# Varying a minibinder against the RCK domain of GSU1016

The target is the RCK C-terminal domain of GSU1016, an uncharacterized transporter from Geobacter sulfurreducens.

Target sequence: VSEEEITVDRSEYDYRRIFVSNPRVAGRQLGELNLFENYGATVTRVRRGDDDFLPHDDMVLELGDRVRVVTHRDHMAEVTAFFGD

The binder is a helical minibinder of 68 residues.

Starting sequence: SQRARLQARRLVMELASQADKARDEGKISEAEAIRRIAAVAEVLKVFYDAGPFSRKEMIRQVEEKLRQ

Computed backbone of the complex, before any changes:
Amino acid sequence: VSEEEITVDRSEYDYRRIFVSNPRVAGRQLGELNLFENYGATVTRVRRGDDDFLPHDDMVLELGDRVRVVTHRDHMAEVTAFFGD
Amino acid sequence: SQRARLQARRLVMELASQADKARDEGKISEAEAIRRIAAVAEVLKVFYDAGPFSRKEMIRQVEEKLRQ
Repeated sequence: VSEEEITVDRSEYDYRRIFVSNPRVAGRQLGELNLFENYGATVTRVRRGDDDFLPHDDMVLELGDRVRVVTHRDHMAEVTAFFGD
Repeated sequence: SQRARLQARRLVMELASQADKARDEGKISEAEAIRRIAAVAEVLKVFYDAGPFSRKEMIRQVEEKLRQ
């Protein structure tokens, strides 16, 4: 039995690129959203127009931003709904 | 404390972003990036609930998990 198979099942986590289309999210700082606390989700990239940004807690999200999110597959639909339709 | 929770969450974001960047640059595969991010999330979730640890100790625990 491989210890690698016991530790983490990588097939349970996934990436998704999600547009910020929820007006209740826009205008808030990334760190105020509690994504890790609520969904185990982490934003790894924010794209705005042609620019890519490394995320930080003080970054204010805007409508039309695209966030790259990694989380467990069981939570991905909830995170997608959080950011918008 | 709230400060300790913020430190842990910020470290998760930092380490996950580093793995994602390495994937984008072709330095590691998508599967390896996901493995690292999953380990980061799972290990640091424990610290999030257990109270404050130093940044150095949190990094050490993630590195130990990844060696398994």

The target site includes strands bearing Y13, Y15, T42, T44, V70 and the positively charged R45 and R68. Target helices add L30, G31, F36 and E37, and a loop adds P55, H56 and D57.

All structures and binding effects here are computed, and only experiments could confirm them. Each trial is compared with the parent sequence, meaning the best design up to that point. Mutations are always in the binder.

## Trial 1: M13Q

Q: In which direction does M13Q shift predicted affinity?

A: Neither; affinity is likely unchanged, and the parent sequence stays. On the binder's first helix, M13 lies against target L30, T42, P55 and H56. Glutamine keeps only the T42 and P55 contacts. It is polar but similar in length to methionine, which may make it an adequate substitute.

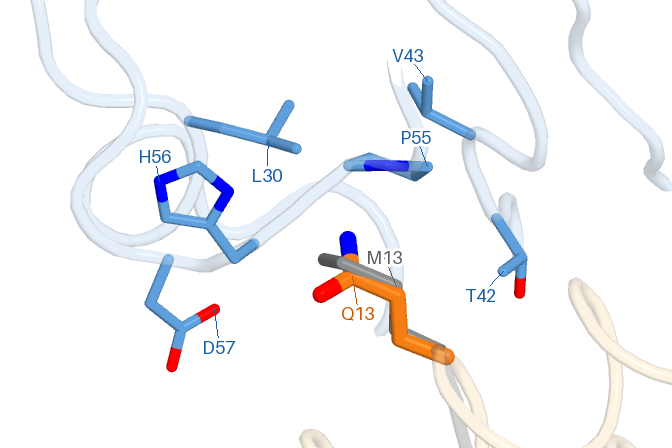
M13Q near target L30, T42, P55 and H56, with the old side chain gray, the new one orange and target residues blue. The close-ups each come from a single predicted structure, whose polar contacts are dashed; only those that persist from model to model count as bonds in the text.

## Trial 2: R9I/D24F/R35D

Q: R9I/D24F/R35D: keep or toss?

A: Toss; predicted binding is far worse. In the parent sequence, binder R9 forms salt bridges with target E37 and D57, and binder D24 with target R45 and R68. Binder R35 only grazes the target. The variant cannot be placed reliably, so its contacts are unknown. Replacing complementary charges with hydrophobic groups is a plausible cause, but no mutation is isolated.

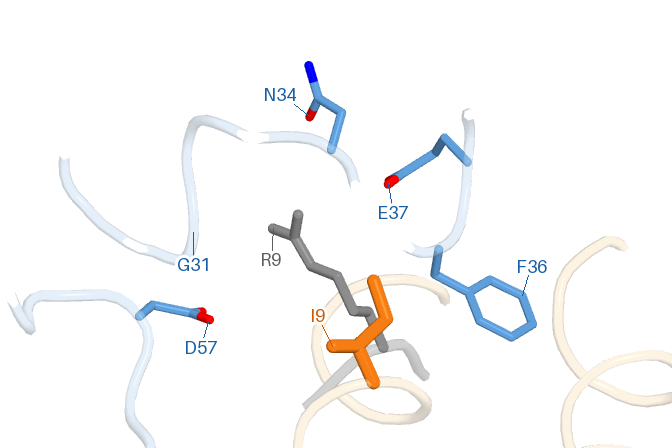
R9I with target G31, F36, E37 and D57.

## Trial 3: D20A

Q: Does D20A leave predicted binding better or worse than in the parent sequence?

A: Far worse. Binder D20, on the first helix, hydrogen-bonds to target Y15 and T44 and pairs with target R45 and R68. Alanine offers neither charge nor side-chain hydrogen bonds and scarcely reaches this patch. This parent sequence appears to depend on that polar network.

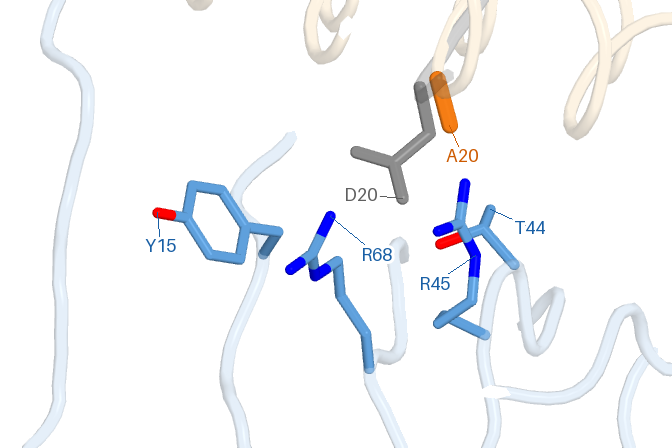
D20A with target Y15, T44, R45 and R68.

## Trial 4: V12W/D24Q

Q: Which way does V12W/D24Q move affinity?

A: Downward; predicted affinity drops. Tryptophan keeps the valine's contacts with target F36 and T42 and also reaches target A41 and V70. Glutamine hydrogen-bonds to target R45 but gives up the aspartate's salt bridges, and binder R9 loses its bridge to target D57. The added packing may not repay the lost charge pairs, though either mutation could be responsible.

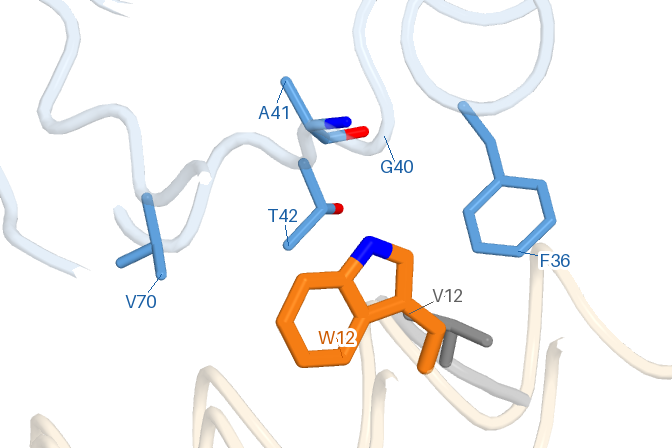
V12W with target F36, A41, T42 and V70.

## Trial 5: M13R

Q: Is M13R one to keep or toss?

A: Toss; modelled binding worsens. Arginine retains the contacts with target L30, T42 and P55, loses H56 and pairs with D57. Binder R9 meanwhile loses its bridge to that aspartate, so the new charge pair may simply displace an existing one.

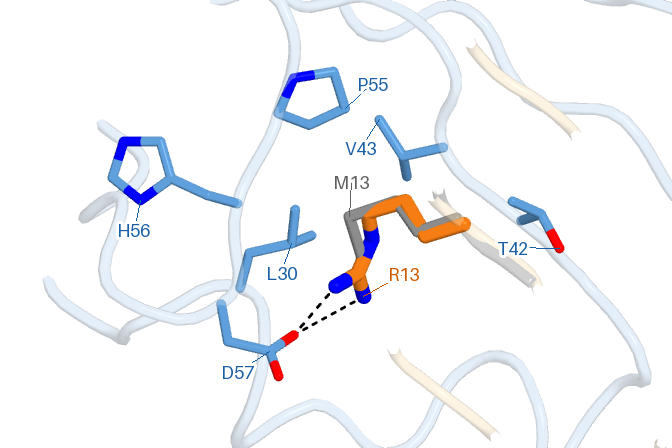
M13R with target L30, T42, P55 and D57.

## Trial 6: Y48K

Q: Is binding expected to be better or worse with Y48K?

A: Slightly worse. On the binder's second helix, Y48 rests against target F36 and E37 and hydrogen-bonds to E37. Lysine touches only F36 and forms no salt bridge with the glutamate. The ring and hydroxyl seem to suit this spot better than a flexible positive charge.

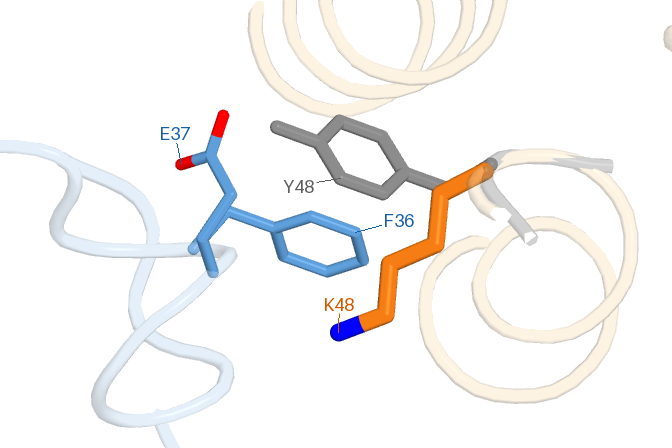
Y48K with target F36 and E37.

## Trial 7: D24E/A41L/K45Q

Q: In which direction does D24E/A41L/K45Q shift affinity?

A: Upward; predicted affinity rises, and this becomes the parent sequence. On the binder's second helix, A41 touches only target Y13, whereas leucine extends to target F36, A41 and T42 as well. Binder Q45 settles against target F36, which the lysine only brushed. Binder E24 keeps the bridge to target R45, loses that to R68 and sits near the like-charged D52. Leucine's broader hydrophobic contact is a likely contributor, although it is not tested alone.

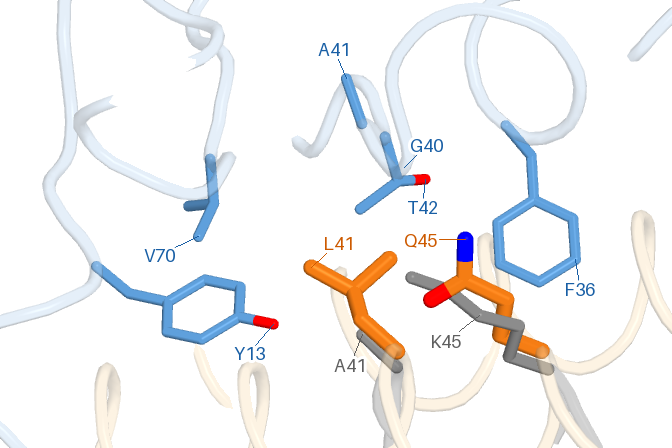
A41L/K45Q with target Y13, F36, A41 and T42.

## Trial 8: V12A/D20A/K21Q

Q: V12A/D20A/K21Q: keep or toss?

A: Either; predicted binding is about the same, so the parent sequence stays. V12A gives up packing with target F36 and T42, and D20A removes hydrogen bonds to target Y15 and T44. Binder Q21 hydrogen-bonds to target R45, where lysine had no stable contact. That bond may compensate, or binder D20 may matter less here because it lacks its earlier salt bridges.

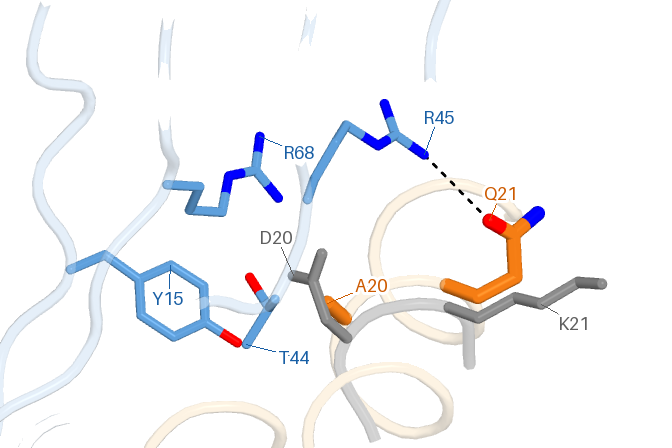
D20A/K21Q with target Y15, T44, R45 and R68.

## Trial 9: M13V

Q: Does M13V make computed binding better or worse?

A: Worse. Methionine spans target L30, P55 and H56, while valine reaches only P55. Binder R9 also loses its bridge to target D57. Valine is short, branched and less suited to helices, which suggests that hydrophobicity alone is not enough here.

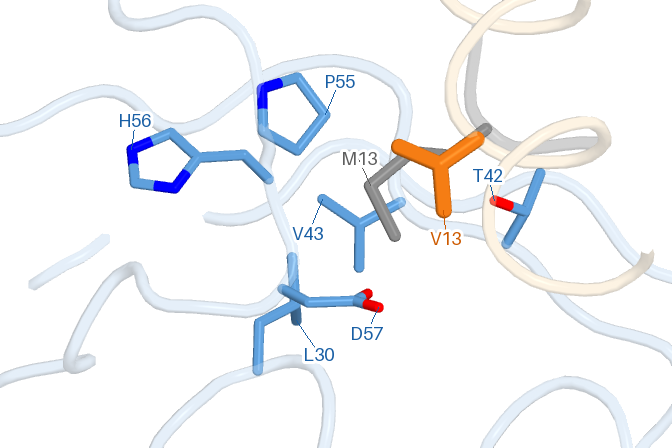
M13V with target L30, P55 and H56.

## Trial 10: R23K/E24D

Q: Which way does R23K/E24D move affinity?

A: Upward; affinity is predicted to rise, and both mutations carry forward. Restored binder D24 pairs with target R45 and R68 and no longer sits close to target D52. Binder K23, like the arginine, leans on target Y15 near positive target residues. Better charge matching by the shorter acid could explain the gain, but the mutations are not separated.

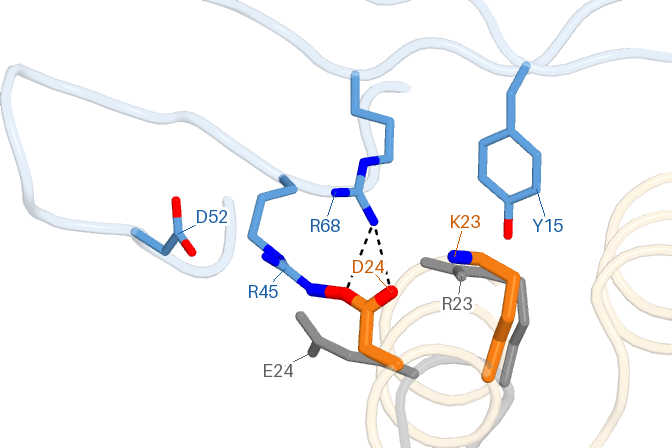
R23K/E24D with target Y15, R45, D52 and R68.

## Trial 11: M13S/A38V/L44M

Q: Should M13S/A38V/L44M be kept or tossed?

A: Tossed; modelled binding is far worse. Serine trades methionine's packing against target L30, P55 and H56 for a hydrogen bond to the P55 backbone. On the second helix, binder V38 adds contacts with target V8 and R10, and binder M44 meets target F36. An underfilled space at binder position 13 may outweigh these gains, though the other mutations could also hurt.

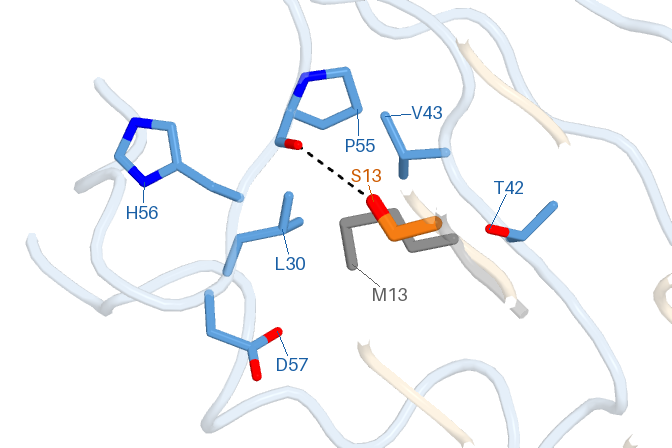
M13S with target L30, P55 and H56.

## Trial 12: I37M

Q: Does I37M leave predicted binding better or worse?

A: Better, and it joins the parent sequence. Binder I37, on the second helix, contacts target V70; methionine covers both V70 and Y15. Its longer, flexible chain probably fits this hydrophobic strand surface more closely. The gain comes even though binder D20 loses its bridge to target R45.

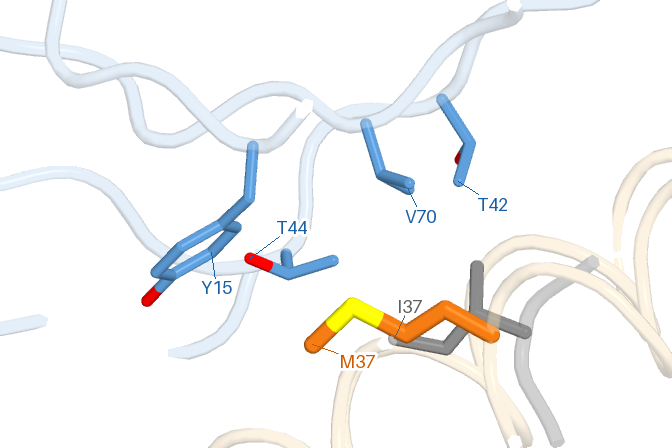
I37M with target Y15 and V70.

## Trial 13: D20A/A38G/L44A

Q: In which direction does D20A/A38G/L44A shift affinity?

A: Slightly upward in the prediction, and all three carry forward. Binder A20 rests on target T44 but lacks the aspartate's hydrogen bonds and its bridge to target R68. Binder G38 largely loses touch with target Y13, while binder A44 sits against target F36, which leucine only skimmed.

The contacts do not readily explain the gain. With binder M37 and L41 in place, the interface may rely less on the polar network than in trial 3.

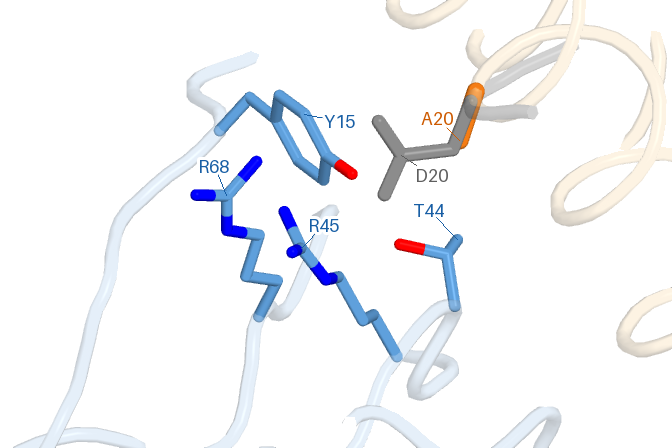
D20A with target Y15, T44, R45 and R68.

## Trial 14: M13R

Q: M13R in this parent sequence: keep or toss?

A: Toss; predicted binding worsens slightly. Arginine preserves the contacts with target P55 and H56, adds V43 and pairs with D57. As in trial 5, binder R9 loses its own bridge there, again suggesting competition for one partner.

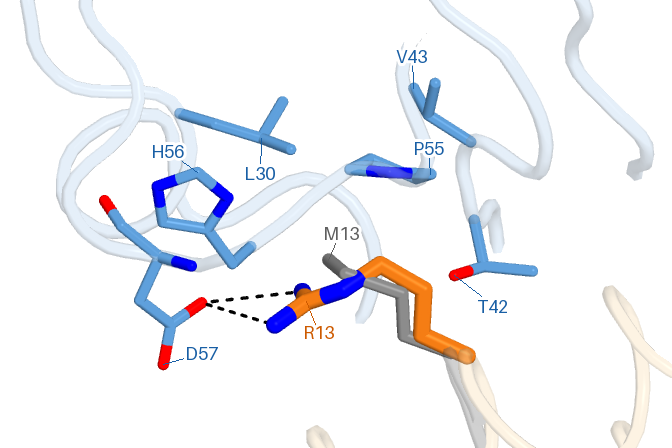
M13R with target V43, P55, H56 and D57.

## Trial 15: Q45K

Q: Is modelled binding better or worse with Q45K?

A: Slightly better, so the starting lysine returns to the parent sequence. Both side chains lie against target F36, leaving no clear local explanation. Elsewhere, binder E30 gains a salt bridge with target R68, and binder K23 is no longer close to that arginine, so the benefit may be indirect.

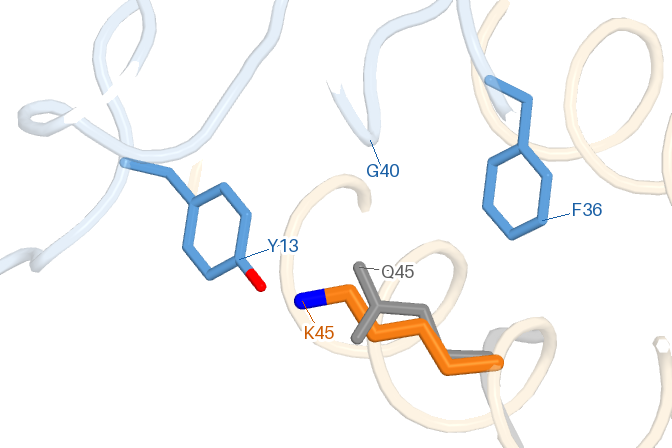
Q45K with target Y13, F36 and G40.

## Trial 16: S17N/L41W/A44F

Q: Which way does S17N/L41W/A44F move affinity?

A: Downward; predicted affinity drops sharply. In the parent sequence, binder S17 lightly touches the target around T44, binder L41 nestles among target Y13, F36, A41 and V70, and binder A44 meets target F36. The variant yields no dependable bound structure. Large rings one helical turn apart may overcrowd this patch, but no single mutation can be blamed.

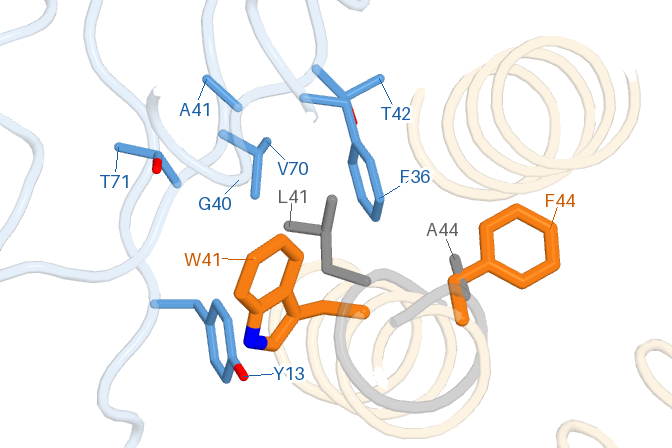
L41W/A44F with target Y13, F36, A41 and V70.

## Trial 17: A16Y/E42M/Y48R

Q: A16Y/E42M/Y48R: keep or toss?

A: Toss; computed binding is far worse. Binder A16 sits just within reach of target T42 and T44, where tyrosine may not fit. The other mutations remove the binder groups that hydrogen-bond to target Y13 and E37. Any of these changes could matter, and the variant's placement is too uncertain to tell.

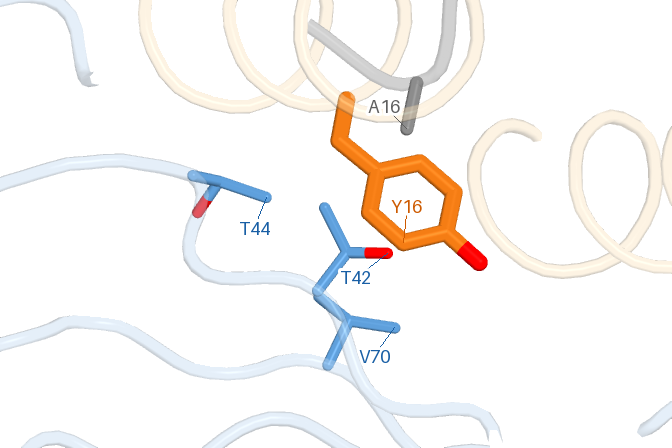
A16Y with target T42, T44 and V70.

## The resulting design: D20A/R23K/I37M/A38G/A41L/L44A

The best design is the one from trial 15. It is predicted to bind far better than the starting sequence, with a confidently modelled interface.

Final sequence: SQRARLQARRLVMELASQAAKAKDEGKISEAEAIRRMGAVLEVAKVFYDAGPFSRKEMIRQVEEKLRQ

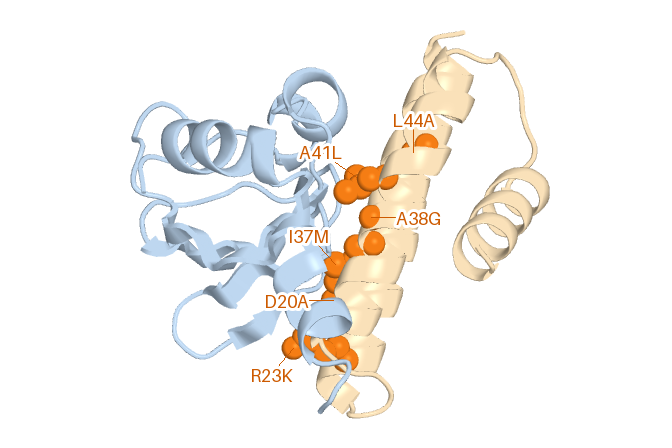
The final complex, with the target pale blue, the binder pale orange and side chains that differ from the start as orange spheres.

## What this target wants from a binder

The predictions favor medium-sized hydrophobic side chains on the second helix, where binder I34, M37 and L41 together cover target Y13, Y15, F36 and V70. Binder E42 and Y48 add hydrogen bonds to target Y13 and E37, and binder A44 and K45 border target F36.

On the first helix, they favor complementary charges: binder R9 and R10 toward target D57, and binder D24 toward target R45. Between these, binder V12 meets target F36 and T42, and binder position 13 prefers a long, uncharged side chain, methionine or glutamine. Binder D20 matters in the starting design, but alanine is tolerated there alongside other mutations.

The predictions argue against valine or arginine at binder position 13 and, mildly, lysine at 48. Combinations that remove the charges at 9 and 24, or put large aromatic rings at 12, 16, 41 or 44, also fare poorly, although each mutation's share remains unresolved.